The target is a 3-hydroxyacyl-ACP dehydratase from Bacteroidota, or possibly one domain of it: MTLINDLFEIMENSGNESSLTATIKLHPGHIIYKGHFPGHPVTPGVIQVQIVQELLENQLKRKLNLIEMPDCKFLKVLNPAEVKQLTVSIEYAGKDDLLNVKAIGKNDSGIFFKLSAVYHK

The starting binder is a nanobody: QVQLVESGGGLVQAGDSLRLSCAASGRTSSIYTMAWFRQAPGKEREFVAAITLLLGLPYYADSVRGRFTISKDNAKNTVNLRMNSLKSEDTAIYYCAAMLDGNIIQSTEPSDFDYWGQGTQVTVSS

Co-folded model of the target and the binder:
Amino acid sequence: MTLINDLFEIMENSGNESSLTATIKLHPGHIIYKGHFPGHPVTPGVIQVQIVQELLENQLKRKLNLIEMPDCKFLKVLNPAEVKQLTVSIEYAGKDDLLNVKAIGKNDSGIFFKLSAVYHK
Amino acid sequence: QVQLVESGGGLVQAGDSLRLSCAASGRTSSIYTMAWFRQAPGKEREFVAAITLLLGLPYYADSVRGRFTISKDNAKNTVNLRMNSLKSEDTAIYYCAAMLDGNIIQSTEPSDFDYWGQGTQVTVSS
């Protein structure tokens, strides 16, 4: 369940009370890439969603429960052997027990994913 | 090489509750989503509820939202469907399904699911 410092590591991050931007490095030698696929690694979409949650949990220093994902798009194949670093930009706002989130993962070649999600704090 | 076994079906009266279980065995670590579908006589198989296991994210067809609850039952790779306020329209064969593709998020299409159980009959009499 924990991908931070296993599948990926944070190279740089910055943020405030409503936003977080992190530059991460994926580990192409991670065991998940042996099944997806030998010689042509592909990061599964559910893993990209989990990365967003873990970056948020790291920033907020608390566990979150994903309860809704109104929008989620995977626009480019995220190959960790070709993508040296990925920038994940997260905007979030709290109301009551809920955290509303929009996230984009991108690099210089384009956008790999976009999502909007609701977490319970 | 995943096997799915449903249980908990039966005959109940309208307004009753019923709990279905689906136990997965075999290469269960490959499963990203588990779901329930149902098929009534003369109708096509339709989506009921699913849970994306890694994310812990449940999702439902509009016709069952608020009445049915899907949950994962700990380390047994078992999902449960608690069905409250049952209606005669809920009468169907209920099928458990598993999806191995982690790039497909929140799918309701039967063709996206790789493994299927044999089904369990739920009959709701008025």

Residues are numbered sequentially along each chain, not by an antibody scheme. All structures and binding outcomes here are computed, and none has been measured.

The site on the target is largely hydrophobic. It comprises helical residues Gly45, Val46, Ile47, Val49 and Gln50, strand residues Leu66, Ile67, Glu68, Cys72 and Phe74, and loop residues Met1, His36, Pro44 and Met69.

The binder, our first working design, engages it with all three CDR loops. Tyr32 of CDR1 rests on the target's Val46. In CDR2, Leu54, Leu55 and Leu57 cover a patch running from the target's Met1 across the helix to residues 66–69. In CDR3, Gly102 forms backbone-to-backbone hydrogen bonds with the target's Gly45 and Val46, Asn103 bonds to the Gly45 backbone, and Ile105 and Gln106 add packing around Met69. Every swap below is in the binder.

## Mutant 1: positions 54, 102 and 106

With Leu54→Phe, Gly102→Ala and Gln106→Ile, the mutant ranks better and becomes the working design. The phenyl ring keeps the leucine's contacts with target Met1 and Val46 and adds Ile47 and Gln50. Ala102 retains the backbone bonds while its methyl reaches target Pro44, whereas Ile106 only grazes Met69. Some neighboring contacts come and go, but added nonpolar packing is a plausible source of the gain.

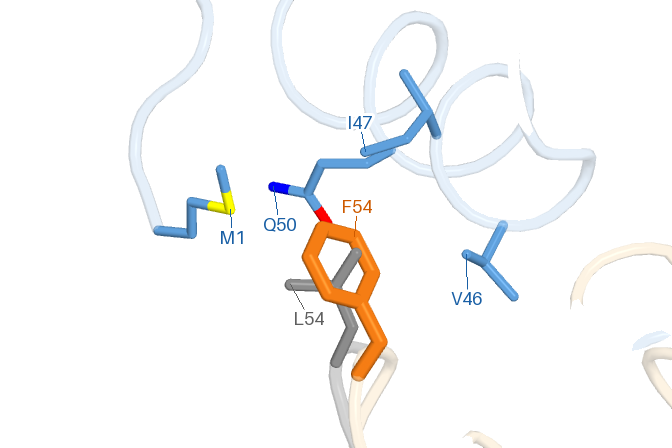
Leu54→Phe beside target Met1, Val46, Ile47 and Gln50, with the old side chain gray, the new one orange and target residues blue. Dashes in these pictures mark polar contacts in a single prediction; the discussion ignores those that don't recur across predictions.

## Mutant 2: positions 52, 100 and 103

Thr52→Asn, Leu100→Val and Asn103→Asp are together predicted to stabilize the complex greatly, and all three are carried forward. The contacts do not explain why. Position 52 still only brushes target Val46, position 100 has no lasting contact, and Ala102 loses target Pro44. Asp103 bonds to the target's Gly45 backbone just as asparagine does. Its negative charge may suit the exposed backbone NH groups at the start of a helix, but that is an inference.

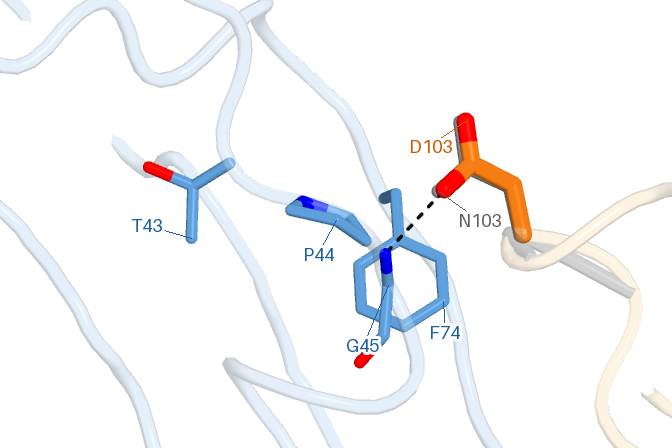
Asn103→Asp with target Thr43, Pro44, Gly45 and Phe74.

## Mutant 3: positions 54, 57 and 105

The mutant carrying Phe54→Ile, Leu57→Lys and Ile105→Leu ranks far worse, with no reliable placement on the target. In the working design, Leu57 lies along target residues 66–68, and Ile105 touches Val46, Val49, Met69, Cys72 and Phe74. Charging one hydrophobic contact while reshaping two others may be too much.

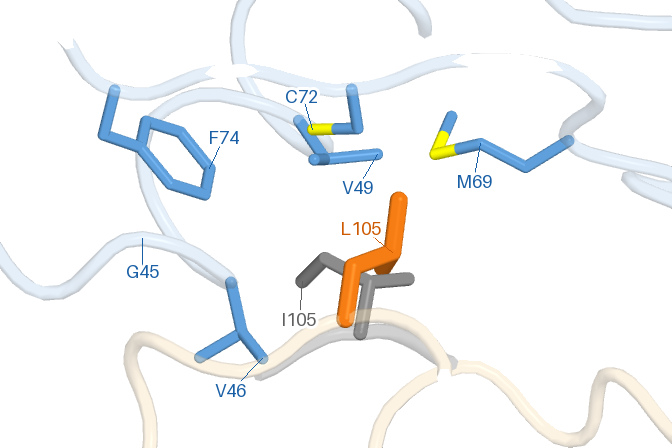
Ile105→Leu, laid onto the earlier pose, with target Val46, Val49, Met69, Cys72 and Phe74.

## Mutant 4: positions 32, 55 and 57

Tyr32→Trp, Leu55→Phe and Leu57→Asp are predicted to be severely damaging, and no trustworthy complex emerges. Two side chains that meet target Val46 grow bulkier. Meanwhile a carboxylate replaces the leucine beside the target's Leu66, Ile67 and acidic Glu68, probably a poor chemical match.

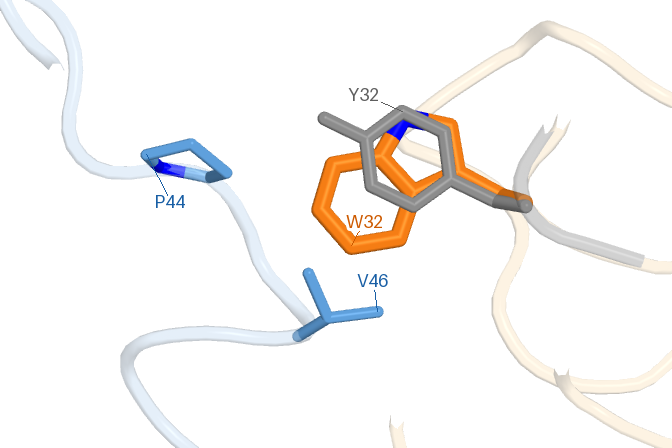
Tyr32→Trp, laid onto the earlier pose, with target Pro44 and Val46.

## Mutant 5: positions 54, 55 and 56

Phe54→Trp, Leu55→Phe and Gly56→Met give a mutant that is inferior by the score, so the working design stands. Trp54 keeps the old packing and hydrogen-bonds to target Gln50, which Phe55 also reaches. However, Met56 finds no steady partner, the binder's Leu57 loses target Glu68, and its Ile105 loses Cys72. The larger side chains may gain local contact at their neighbors' expense.

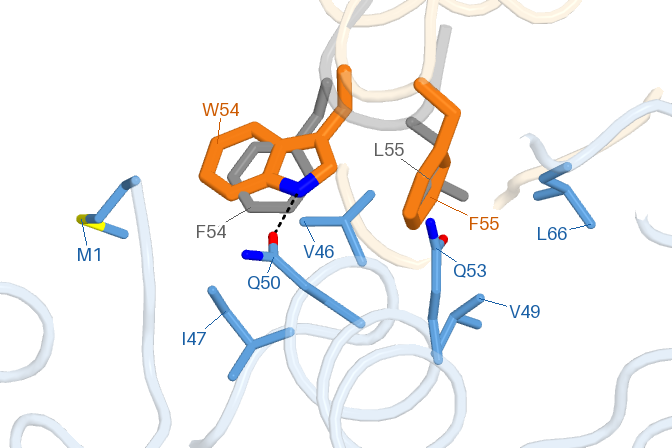
Leu55→Phe and Phe54→Trp with target Met1, Val46, Ile47, Val49, Gln50 and Leu66.

## Mutant 6: positions 54, 55 and 102

Combining Phe54→Asp, Leu55→Glu and Ala102→Pro is predicted to destabilize the complex sharply. The binder adopts a different pose, in which Asp54 and Pro102 have no stable contacts and Glu55 touches target Val77. Acids are costly to bury against a hydrophobic patch, and proline lacks a backbone NH, so both the packing and the bonds to target Gly45 and Val46 are likely undermined.

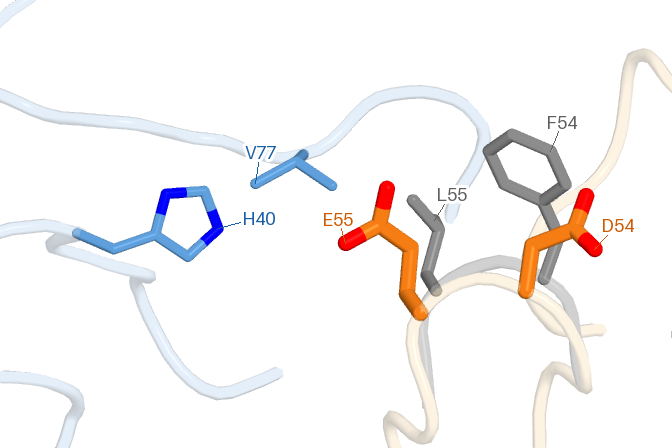
Leu55→Glu and Phe54→Asp near target His40 and Val77, with the old binder laid onto the new pose.

## Mutant 7: positions 32, 54 and 103

After Tyr32→Ile, Phe54→Tyr and Asp103→Leu, the design ranks much worse and its pose is uncertain. A leucine side chain cannot hydrogen-bond to the target's Gly45 backbone. Losing the ring at 32 and adding a hydroxyl at 54 could also disturb the packing around target Val46.

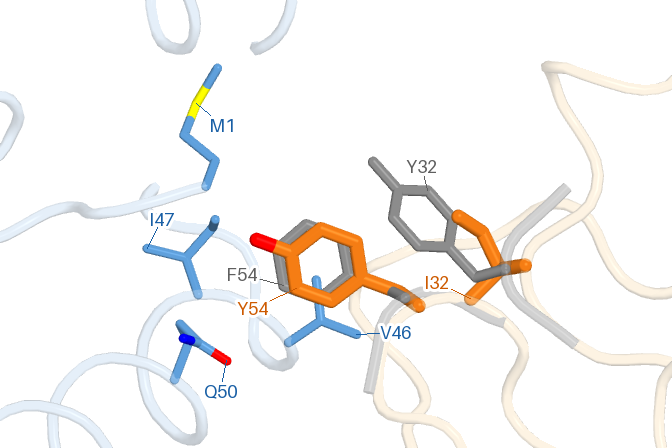
Phe54→Tyr and Tyr32→Ile with target Met1, Val46, Ile47 and Gln50.

## Mutant 8: positions 56, 57 and 103

The swaps Gly56→Ala, Leu57→Tyr and Asp103→Glu leave the mutant far inferior by the score, without a dependable pose. Glutamate keeps the charge but may be too long for the bond to target Gly45. Alternatively, the added bulk may crowd CDR2 against the target's Leu66 strand.

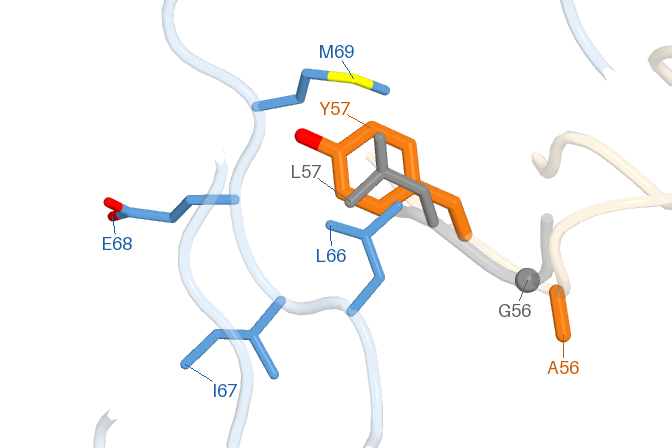
Leu57→Tyr and Gly56→Ala with target Leu66, Ile67, Glu68 and Met69.

## Mutant 9: positions 54, 56 and 105

Phe54→Ile, Gly56→Gln and Ile105→Phe rank far below the working design. No convincing pose is available to show why. A phenyl ring may not fit where Ile105 sits between target Val46 and Phe74, and replacing glycine may strain CDR2.

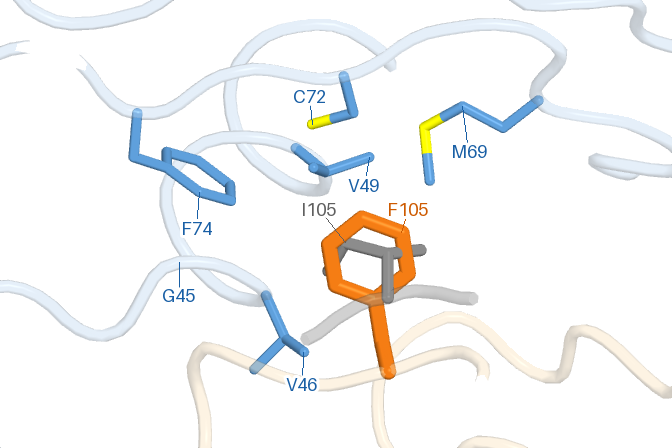
Ile105→Phe with target Val46, Val49, Met69, Cys72 and Phe74.

## Mutant 10: positions 32, 105 and 106

Together, Tyr32→His, Ile105→Val and Ile106→Val are predicted to be very damaging. All three side chains shrink. His32 scarcely reaches target Val46, and both valines lose target Met69, although Val105 keeps its other partners and adds Gly45. Thinner hydrophobic coverage is the likely cost.

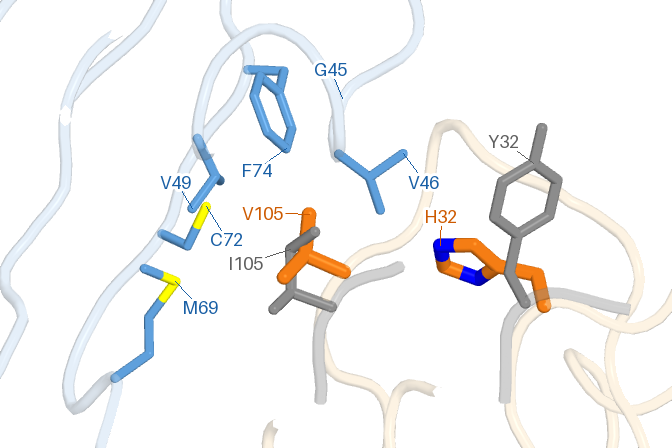
Ile105→Val and Tyr32→His with target Gly45, Val46, Val49, Met69, Cys72 and Phe74.

## Mutant 11: positions 54, 58 and 106

Phe54→Leu, Pro58→Thr and Ile106→Gln are predicted to be advantageous, making this mutant the working design. Gln106 trades packing on target Met69 for a hydrogen bond to its backbone. Leu54 touches target Met1 and Gln50, giving up Val46 and Ile47, while the binder's Leu55 regains Gln50 and its Ala102 regains Pro44. Thr58, like the proline, only skims target Ile67.

Two of these swaps restore starting residues, so Phe54 and Ile106 need not have caused the gain in mutant 1.

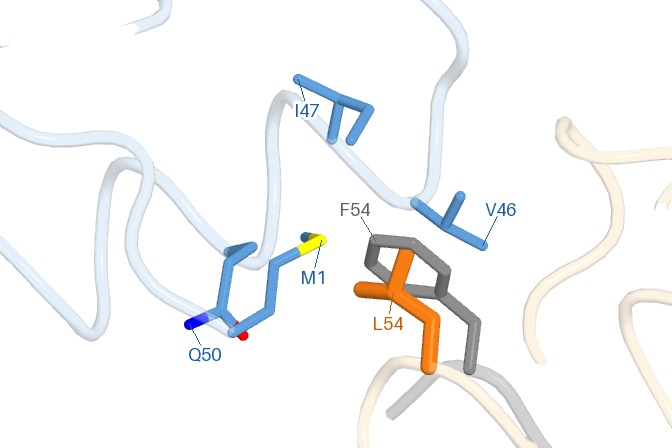
Phe54→Leu with target Met1, Val46, Ile47 and Gln50.

## Mutant 12: positions 55, 102 and 106

A mutant with Leu55→Met, Ala102→Met and Gln106→Lys ranks far worse and cannot be placed with confidence. Ala102 lies backbone to backbone with target Gly45 and Val46, which probably leaves little room for methionine. The other swaps put Leu55's packing and the bond to target Met69 at risk.

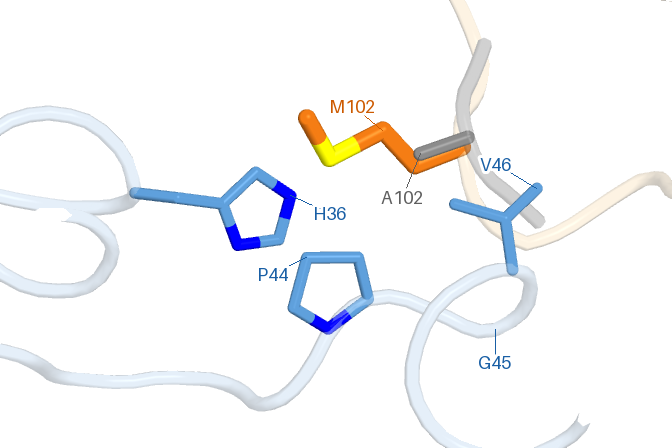
Ala102→Met with target His36, Pro44, Gly45 and Val46.

## Mutant 13: positions 32, 102 and 105

Tyr32→Met, Ala102→Thr and Ile105→Lys are predicted to be strongly destabilizing, and the binding mode is unresolved. Lysine would bring a charge among the target's Val46, Val49 and Phe74. Branched threonine may also crowd target Pro44.

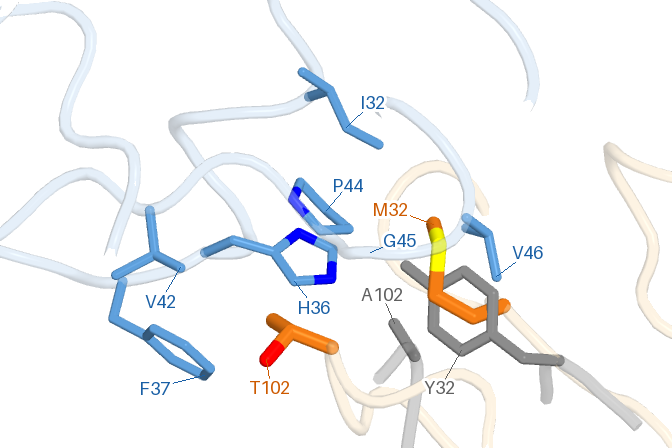
Ala102→Thr and Tyr32→Met with target His36, Phe37, Pro44, Gly45 and Val46.

## Mutant 14: positions 52, 54 and 57

With Asn52→Phe, Leu54→Val and Leu57→Trp, the design is much inferior by the score and has no credible pose. Two large rings may overfill the space between CDR2 and the target, while the shorter valine may fall short of target Met1 and Gln50.

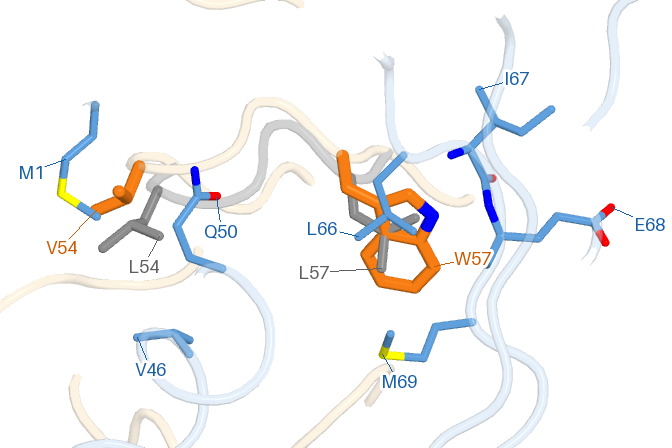
Leu57→Trp and Leu54→Val, laid onto the earlier pose, with target Met1, Gln50 and Leu66 through Met69.

## Mutant 15: positions 32, 54 and 105

The combination Tyr32→Arg, Leu54→Phe and Ile105→Pro ranks far worse, again without a well-defined complex. Phe54 is accommodated in earlier working designs, so suspicion falls on a charge beside target Val46 and on a proline that could distort CDR3.

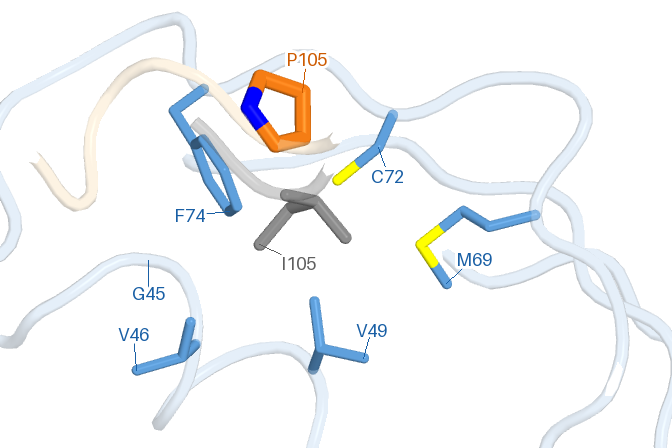
Ile105→Pro, laid onto the earlier pose, with target Val46, Val49 and Phe74.

## Mutant 16: positions 52, 102 and 103

Restoring starting residues through Asn52→Thr, Ala102→Gly and Asp103→Asn is predicted to be highly damaging. The hydrogen bonds to target Gly45 and Val46 survive, but the packing shifts. Position 102 loses target Pro44, which the binder's Tyr32 picks up, and position 52 no longer brushes Val46. The binder's Leu54 and Ile105 lose target Gln50 and Val49, respectively.

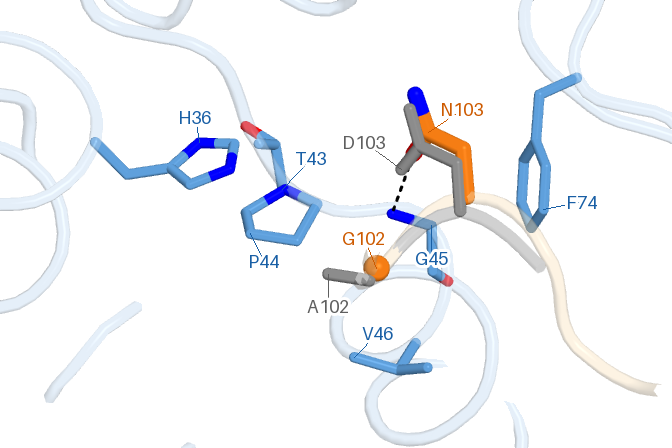
Ala102→Gly and Asp103→Asn with target His36, Pro44, Gly45, Val46 and Phe74.

## Mutant 17: positions 52, 58 and 103

Asn52→Thr, Thr58→Pro and Asp103→Asn rank much worse, leaving the working design unchanged. Asn103 keeps the bond to target Gly45 and adds Phe74. The binder's CDR2 leucines gain target Ile47 and Met69 but lose a Gln50 contact, and its Ile105 slips off Val46 and Val49. Read with mutants 2 and 16, this suggests that Asn52, Asp103 or both matter greatly, though no mutant separates them.

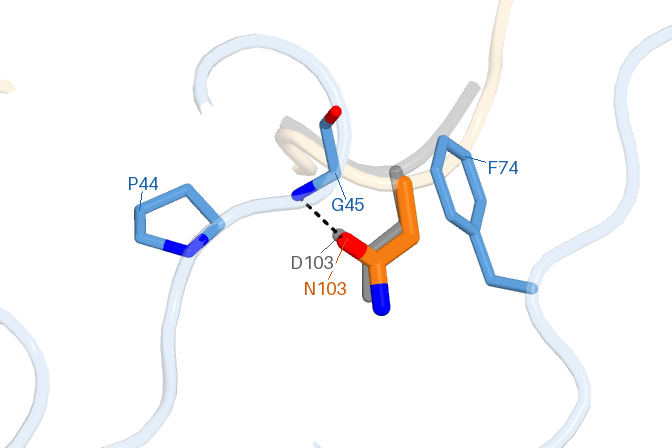
Asp103→Asn with target Pro44, Gly45 and Phe74.

## The resulting design

The best design overall is mutant 11: QVQLVESGGGLVQAGDSLRLSCAASGRTSSIYTMAWFRQAPGKEREFVAAINLLLGLTYYADSVRGRFTISKDNAKNTVNLRMNSLKSEDTAIYYCAAMVDADIIQSTEPSDFDYWGQGTQVTVSS

It ranks far better than the start and has a confidently predicted interface. The retained swaps are Thr52→Asn, Pro58→Thr, Leu100→Val, Gly102→Ala and Asn103→Asp.

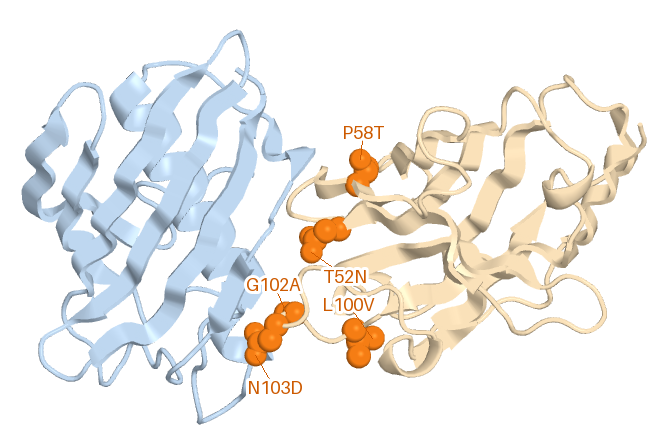
The final complex, with the target pale blue, the binder pale orange and side chains that differ from the start as orange spheres.

Because every mutant carries three swaps, preferences at single positions remain inferences. The predictions favor a binder that covers the hydrophobic site with closely fitting side chains: Tyr32 on target Val46, leucine or phenylalanine at 54 near Met1, Leu55 across the helix and Leu66, Leu57 along residues 66–68, and Ile105 against Val46, Val49 and Phe74.

They also favor hydrogen bonds to the target's backbone: from a small residue at 102, preferably alanine, to Gly45 and Val46, from Asp103 to Gly45, and from Gln106 to Met69. Asp103 is best kept together with Asn52, and position 56 is best left as glycine. They disfavor charges at the hydrophobic positions, extra bulk at 55–57 or 102, smaller side chains at 32 and 105, and proline at 102 or 105.